The target is a haloacid dehalogenase-like hydrolase from Rubrobacteraceae.

Target sequence: MNVFFDIQGTLVCGGRARPHVREVFETLTREGHRVYLWSSGGRAYANSAAALLGVEDLVLECFSKSSYLPVSVDFVVDDYPDLVAMHGGHTVPFFDGDPEDDGLLAALDAVRKAAANGYSPDG

Starting minibinder sequence: MSRLEREVVAVAAEYAEDAAILLEFQLEKDYEAFFFKVEELGGEGQPEVQFYLALMDAIYERGGNYTLEDFKNAFARELEIRRRRAR

Backbone model:
Amino acid sequence: MNVFFDIQGTLVCGGRARPHVREVFETLTREGHRVYLWSSGGRAYANSAAALLGVEDLVLECFSKSSYLPVSVDFVVDDYPDLVAMHGGHTVPFFDGDPEDDGLLAALDAVRKAAANGYSPDG
Amino acid sequence: MSRLEREVVAVAAEYAEDAAILLEFQLEKDYEAFFFKVEELGGEGQPEVQFYLALMDAIYERGGNYTLEDFKNAFARELEIRRRRAR
């Protein structure tokens, strides 16, 4: 699946990384998923987040949420439920900087459950 | 920073000090400071912040191959877009 992650409140809180970002992205990639970042802040903002998180090598592309996307949005990980409801995915709790946060491990489990439930009706 | 980068920051500063600060952090690759400042300004969803971030996209999309005039033209374009959204 093409898995799209939001940035602020999902992967970072200010300049602080959510726990397990690299572990989750490595696991998603190993399991055959494609990882993308997207943001209303634009492409440069999203690329800066990939650099901050040390995951530039695991993110296939960064997009603006306001731009035309050349790939399908199969699964969204976001702290705002509206985008998750629109595309399908998993709503994480807003990341407030807690070093014990496990919200991304729950998101990984949700991706695994979606993949195990098989193909969309179109596929 | 390069001479061109300092000039670009100075142009941004003529509009808004916060635009110059964000641009300087990104050009220096001080991403922790960059993200902290974005949140201090109210987050990437704020219209004012989105204007500042769009200026960075104009430079970013050129891959470091830009002139001061290219930046000034991008600035003028983004300012026009921002003014239309405010109507």

Every structure and outcome here is computed rather than measured, so each verdict on binding is a prediction.

## Step 1: F35V

Problem: Does binding go down after F35V?

Solution: Yes, predicted binding falls sharply. In binder helix 3, Phe35 rests against the target's Tyr45, Ser48, Ala49 and Leu52. With valine, no reliable binding pose emerges, probably because it is too small to cover that patch.

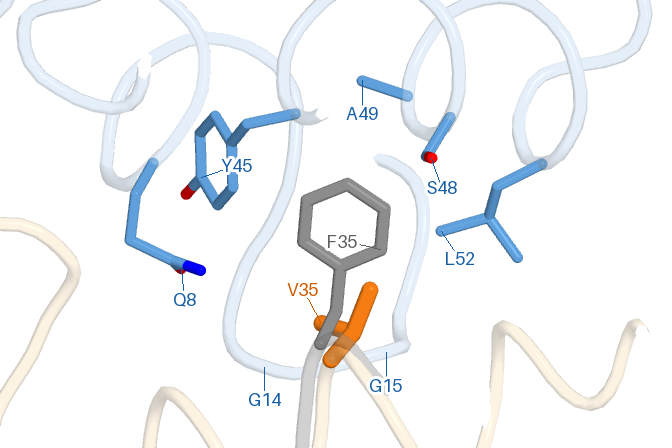
F35V laid onto the earlier pose, with the old side chain gray, the new one orange and target residues, including Tyr45, Ser48, Ala49 and Leu52, blue. Only one of the repeated predictions is pictured each time, with dashes for its possible hydrogen bonds; only those that persist from model to model count as bonds in the text.

## Step 2: L53D

Problem: Where does L53D stand against the running best, still the starting design?

Solution: Far behind in predicted binding. Leu53, in binder helix 4, contacts target Gly41 and Tyr45. Aspartate instead hydrogen-bonds to the target backbone from Arg43 to Tyr45, while binder Glu39 loses target Gln8. The new bonds apparently cannot replace hydrophobic packing against Tyr45.

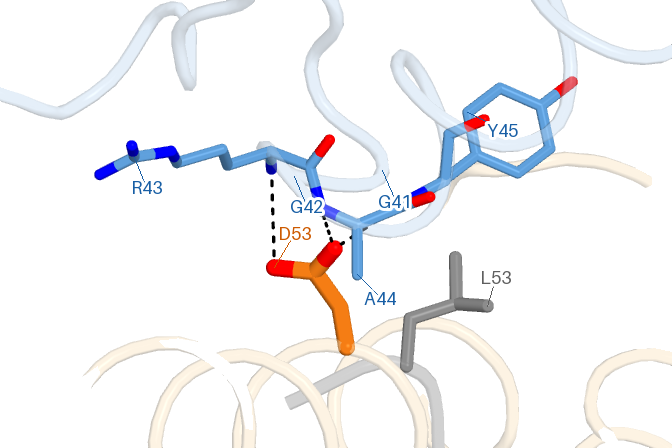
L53D beside target residues Gly41 through Tyr45.

## Step 3: E32L

Problem: Does E32L raise binding?

Solution: It doesn't; predicted binding is about flat. In binder helix 3, leucine keeps Glu32's contact with target Gly15 and adds Leu52, while binder Phe36 settles against target Gly14 and Gly15. The extra packing brings no clear benefit, so Glu32 stays.

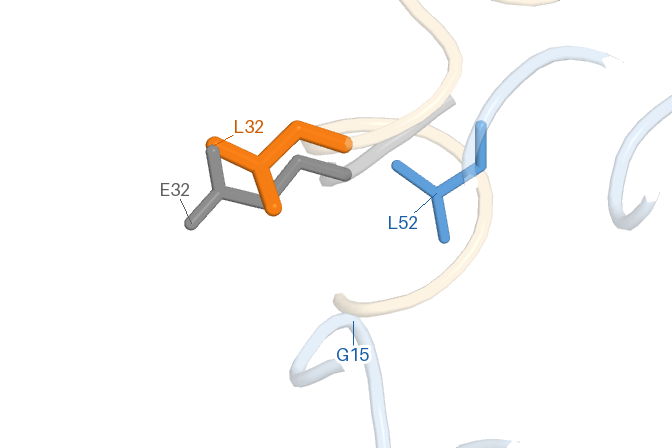
E32L with target Gly15 and Leu52.

## Step 4: M56A

Problem: Does M56A impair binding?

Solution: No, it improves predicted binding and joins the running best. Methionine and alanine both only graze target Ala44 from binder helix 4, so the contacts don't explain the gain.

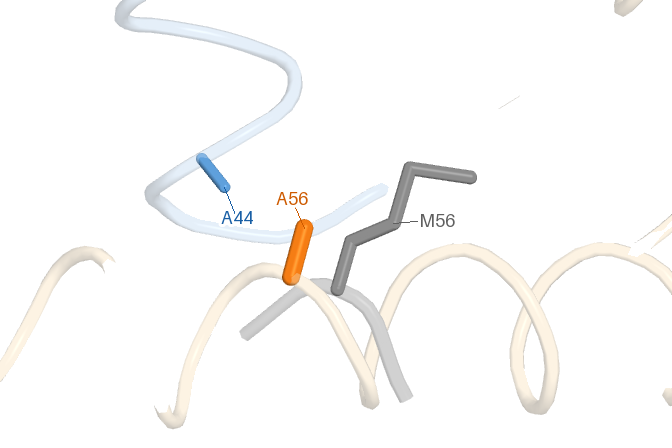
M56A near target Ala44.

## Step 5: Y31I

Problem: Would Y31I give me a better binder?

Solution: No, it is predicted to be much worse. Tyr31, in binder helix 3, lies across target Ser48, Ala51 and Leu52. The isoleucine variant cannot be placed with confidence, suggesting that a short, branched side chain is a poor replacement for the broad ring.

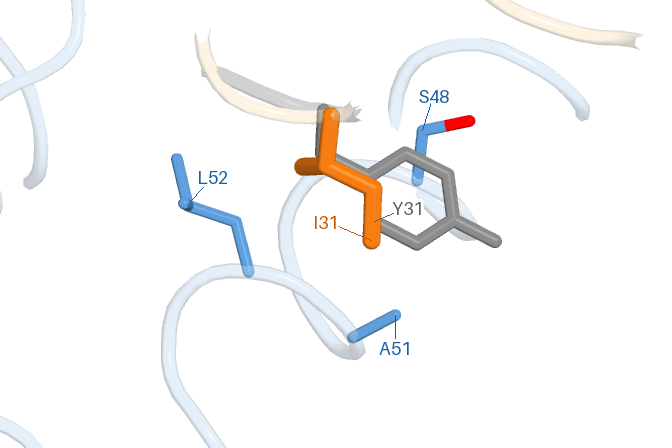
Y31I with target Ser48, Ala51 and Leu52.

## Step 6: V38I

Problem: Does binding drop after V38I?

Solution: Yes, modelled binding drops steeply. Both side chains reach target Tyr45 from binder helix 3, but binder Glu44 loses its hydrogen bond to that tyrosine, and binder Glu39 its packing against target Gln8. The extra carbon may crowd a snug site.

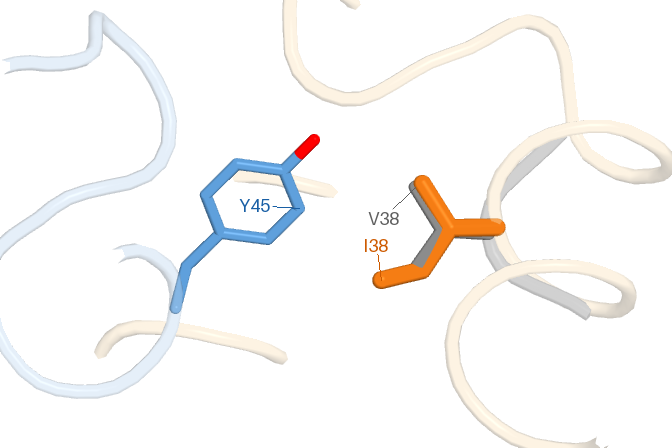
V38I beside target Tyr45.

## Step 7: F36V+E44F

Problem: Where does F36V+E44F stand relative to the running best?

Solution: Far behind, as computed. Binder position 36, in helix 3, only brushes target Gly14 and Gly15 either way. In the following binder loop, Phe44 still meets target Gly41 and Tyr45 but cannot make glutamate's hydrogen bond to Tyr45. Binder Val38 also loses that tyrosine. The missing bond may matter, but neither substitution is tested alone.

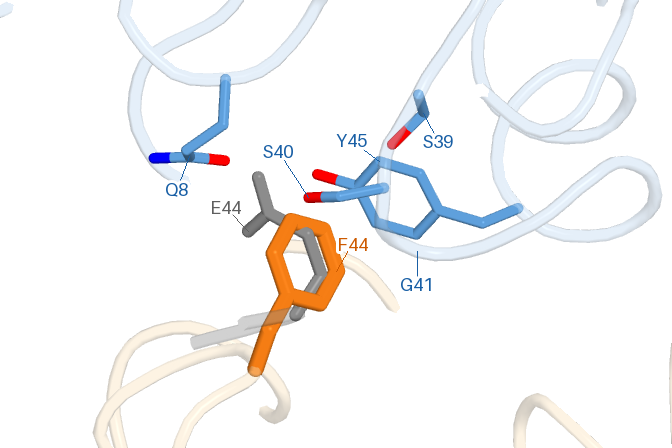
E44F among target Gln8, Ser39, Ser40, Gly41 and Tyr45.

## Step 8: L53I

Problem: Does L53I strengthen binding?

Solution: It doesn't; it greatly lowers predicted binding. Isoleucine keeps leucine's contact with target Gly41 but loses Tyr45, and binder Gln50 loses its bond to the backbone of target Ser40. Like aspartate, it gives up packing against the tyrosine, so leucine's shape seems to matter as well as its hydrophobicity.

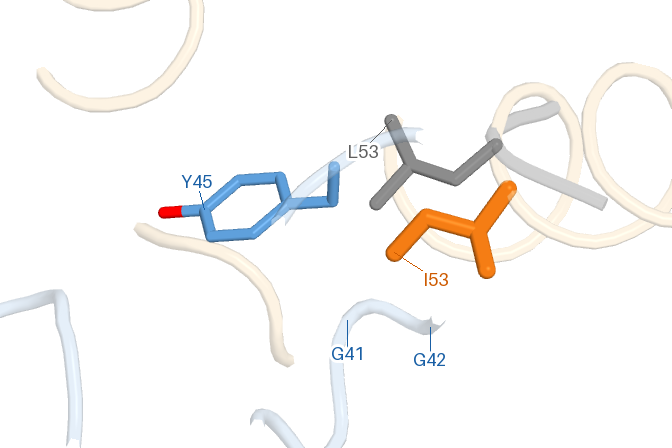
L53I with target Gly41, Gly42 and Tyr45.

## Step 9: Y31M+E39S

Problem: Does Y31M+E39S impair binding?

Solution: Yes, predicted binding is badly impaired. Binder Met31 retains target Leu52 but lets go of Ser48 and Ala51. Further along helix 3, Glu39's hydrogen bond to target Gln8 disappears, and the shorter serine finds no lasting partner. Either loss could contribute.

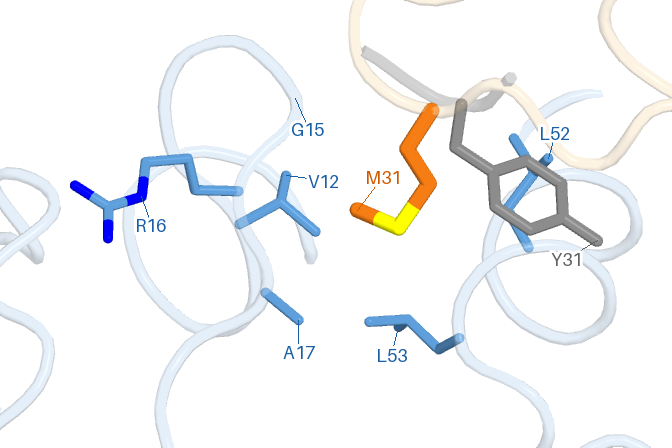
Y31M, with the old binder laid onto the new pose, near target residues including Val12, Gly15 and Leu52.

## Step 10: F35H+L53F

Problem: Would ordering F35H+L53F get me a better binder?

Solution: No, a far worse one is predicted. Binder Phe35 and Leu53 both pack against target Tyr45, and replacing them leaves no dependable pose. Histidine may be too polar or phenylalanine too bulky; their effects can't be separated here.

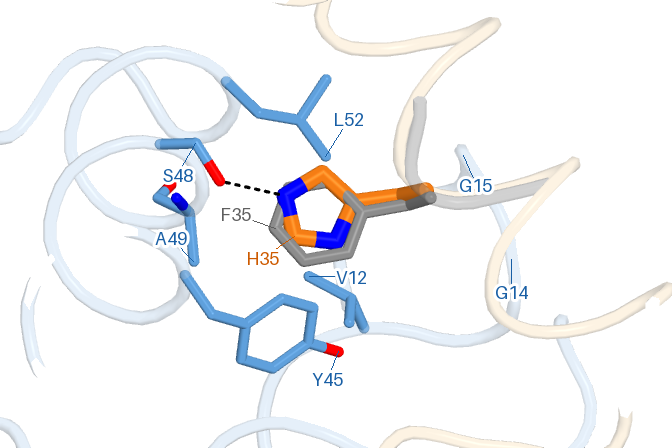
F35H near target residues including Tyr45, Ser48, Ala49 and Leu52.

## Step 11: F34Y

Problem: Does binding go down with F34Y?

Solution: No, predicted binding stays roughly level. Either ring contacts target Tyr45 and Ser48 from binder helix 3. The added hydroxyl seems tolerated without helping, and Phe34 stays.

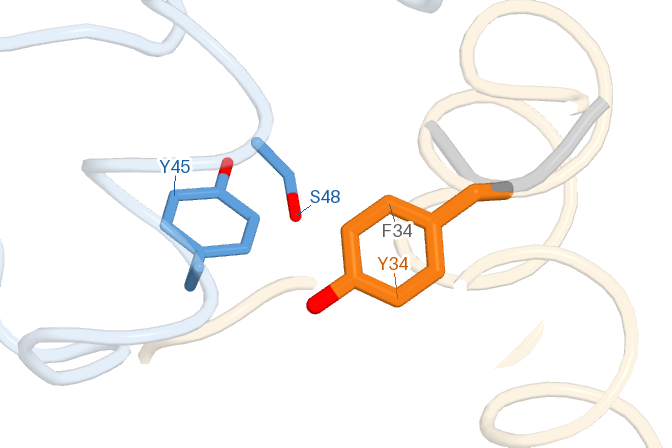
F34Y beside target Tyr45 and Ser48.

## Step 12: G45A

Problem: How does G45A compare with the running best?

Solution: About level in predicted binding, so it isn't kept. This binder loop position only skims target Ser40 with either residue. Binder Glu44 loses its hydrogen bond to target Tyr45, which suggests that this loss alone doesn't explain steps 6 and 7.

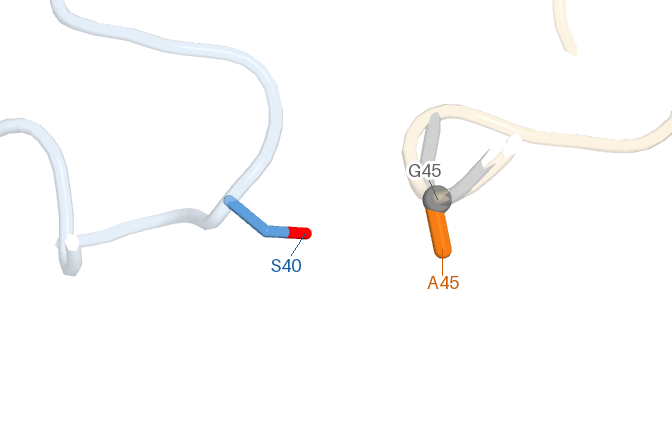
G45A near target Ser40.

## Step 13: E32K+N73R

Problem: Does E32K+N73R raise binding?

Solution: It does in the prediction, and both substitutions carry forward alongside M56A. Binder Glu32 hardly reaches target Gly15 and Leu52 in the running best, whereas lysine rests against Gly15. Position 73, in binder helix 5, has no consistent target contact before or after. Added positive charge may suit this acidic target, but neither substitution can take sole credit.

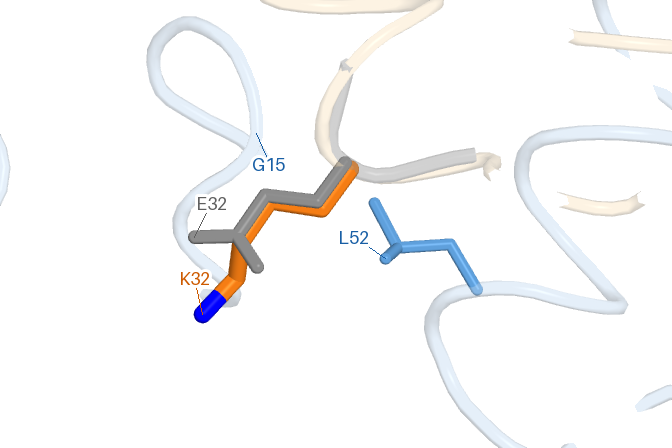
E32K with target Gly15 and Leu52.

## Step 14: Y31Q+D57T

Problem: Does Y31Q+D57T weaken binding?

Solution: Yes, modelled binding weakens. Binder Gln31 keeps target Ser48 and Ala51 but loses Leu52. In helix 4, Thr57 preserves aspartate's bond to the backbone of target Ala44 and adds one to that of Arg43, while binder Glu61 gains a salt bridge to Arg43. Losing the ring may outweigh these gains, though the pairing leaves the cause open.

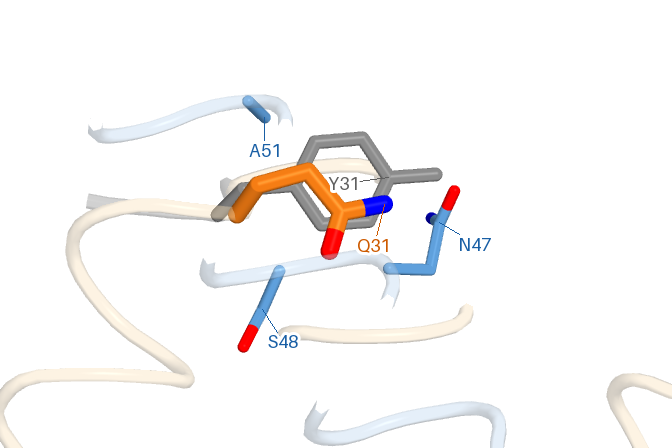
Y31Q, with the old binder laid onto the new pose, beside target Asn47, Ser48 and Ala51.

## Step 15: F35K

Problem: Would F35K give me a better binder than I have now?

Solution: No, it is expected to be far worse. Binder Phe35's packing along the target helix from Tyr45 to Leu52 gives way to an uncertain pose. As with valine and histidine, the likely problem is the loss of a large nonpolar ring.

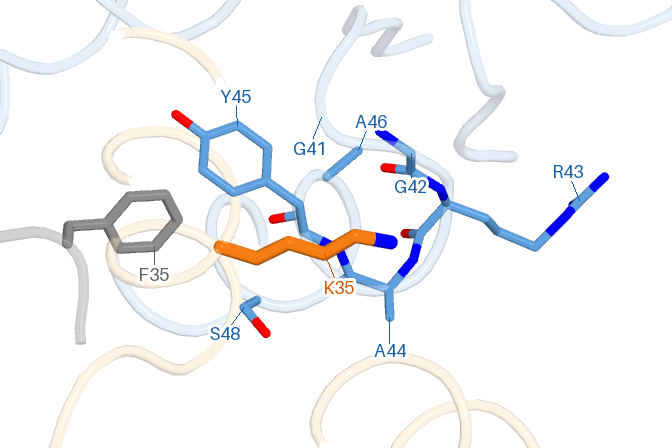
F35K laid onto the earlier pose, near target Gly41 through Ala46 and Ser48.

## Step 16: R82Y

Problem: Does binding fall after R82Y?

Solution: No, predicted binding rises instead, and the substitution is kept. Neither arginine nor tyrosine steadily touches the target from binder helix 5. Binder Glu61 gains a salt bridge to target Arg43, which may help, but the contacts don't show how R82Y brings that about.

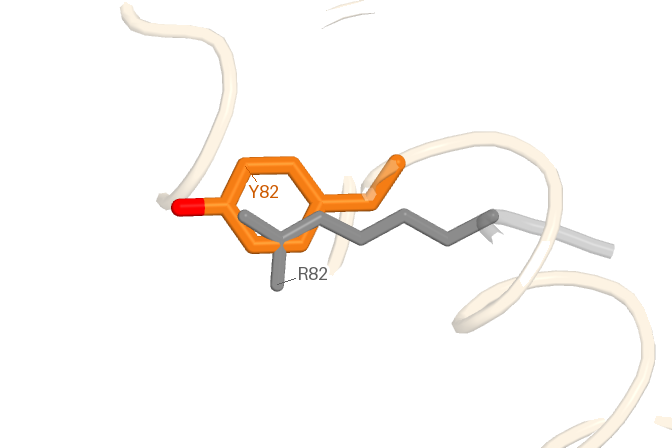
R82Y, with no target residue close enough to draw.

## What this target wants

The overall best design is E32K+M56A+N73R+R82Y. It has a confidently modelled interface and is predicted to bind far better than the start.

Final sequence: MSRLEREVVAVAAEYAEDAAILLEFQLEKDYKAFFFKVEELGGEGQPEVQFYLALADAIYERGGNYTLEDFKRAFARELEIYRRRAR

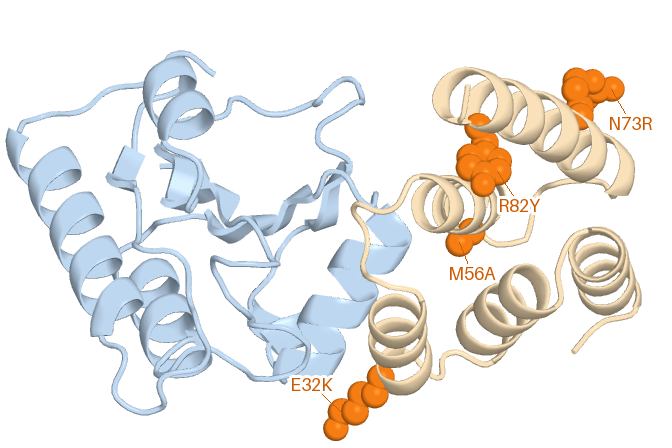
The final complex, with the target pale blue, the binder pale orange and side chains that differ from the start as orange spheres.

The predictions favor an aromatic face against the target helix carrying Tyr45, Ser48 and Leu52: binder Tyr31, Phe35 and either phenylalanine or tyrosine at 34. Around target Tyr45 they favor the particular shapes of binder Val38 and Leu53, where even isoleucine is costly.

Polar contacts border this core in the final model. Binder Glu39 hydrogen-bonds to target Gln8, binder Glu44 to target Tyr45, and binder Asp57 to the target backbone at Arg43 and Ala44. Binder Tyr60 packs against target Arg43, Ala44 and Asn47, while binder Glu61 pairs with Arg43's charge.

The predicted gains come from the binder's rim and beyond: alanine at 56, tyrosine at 82, and lysine at 32 together with arginine at 73. The predictions disfavor removing the rings at binder positions 31 and 35, or trading close packing around target Tyr45 for extra hydrogen bonds.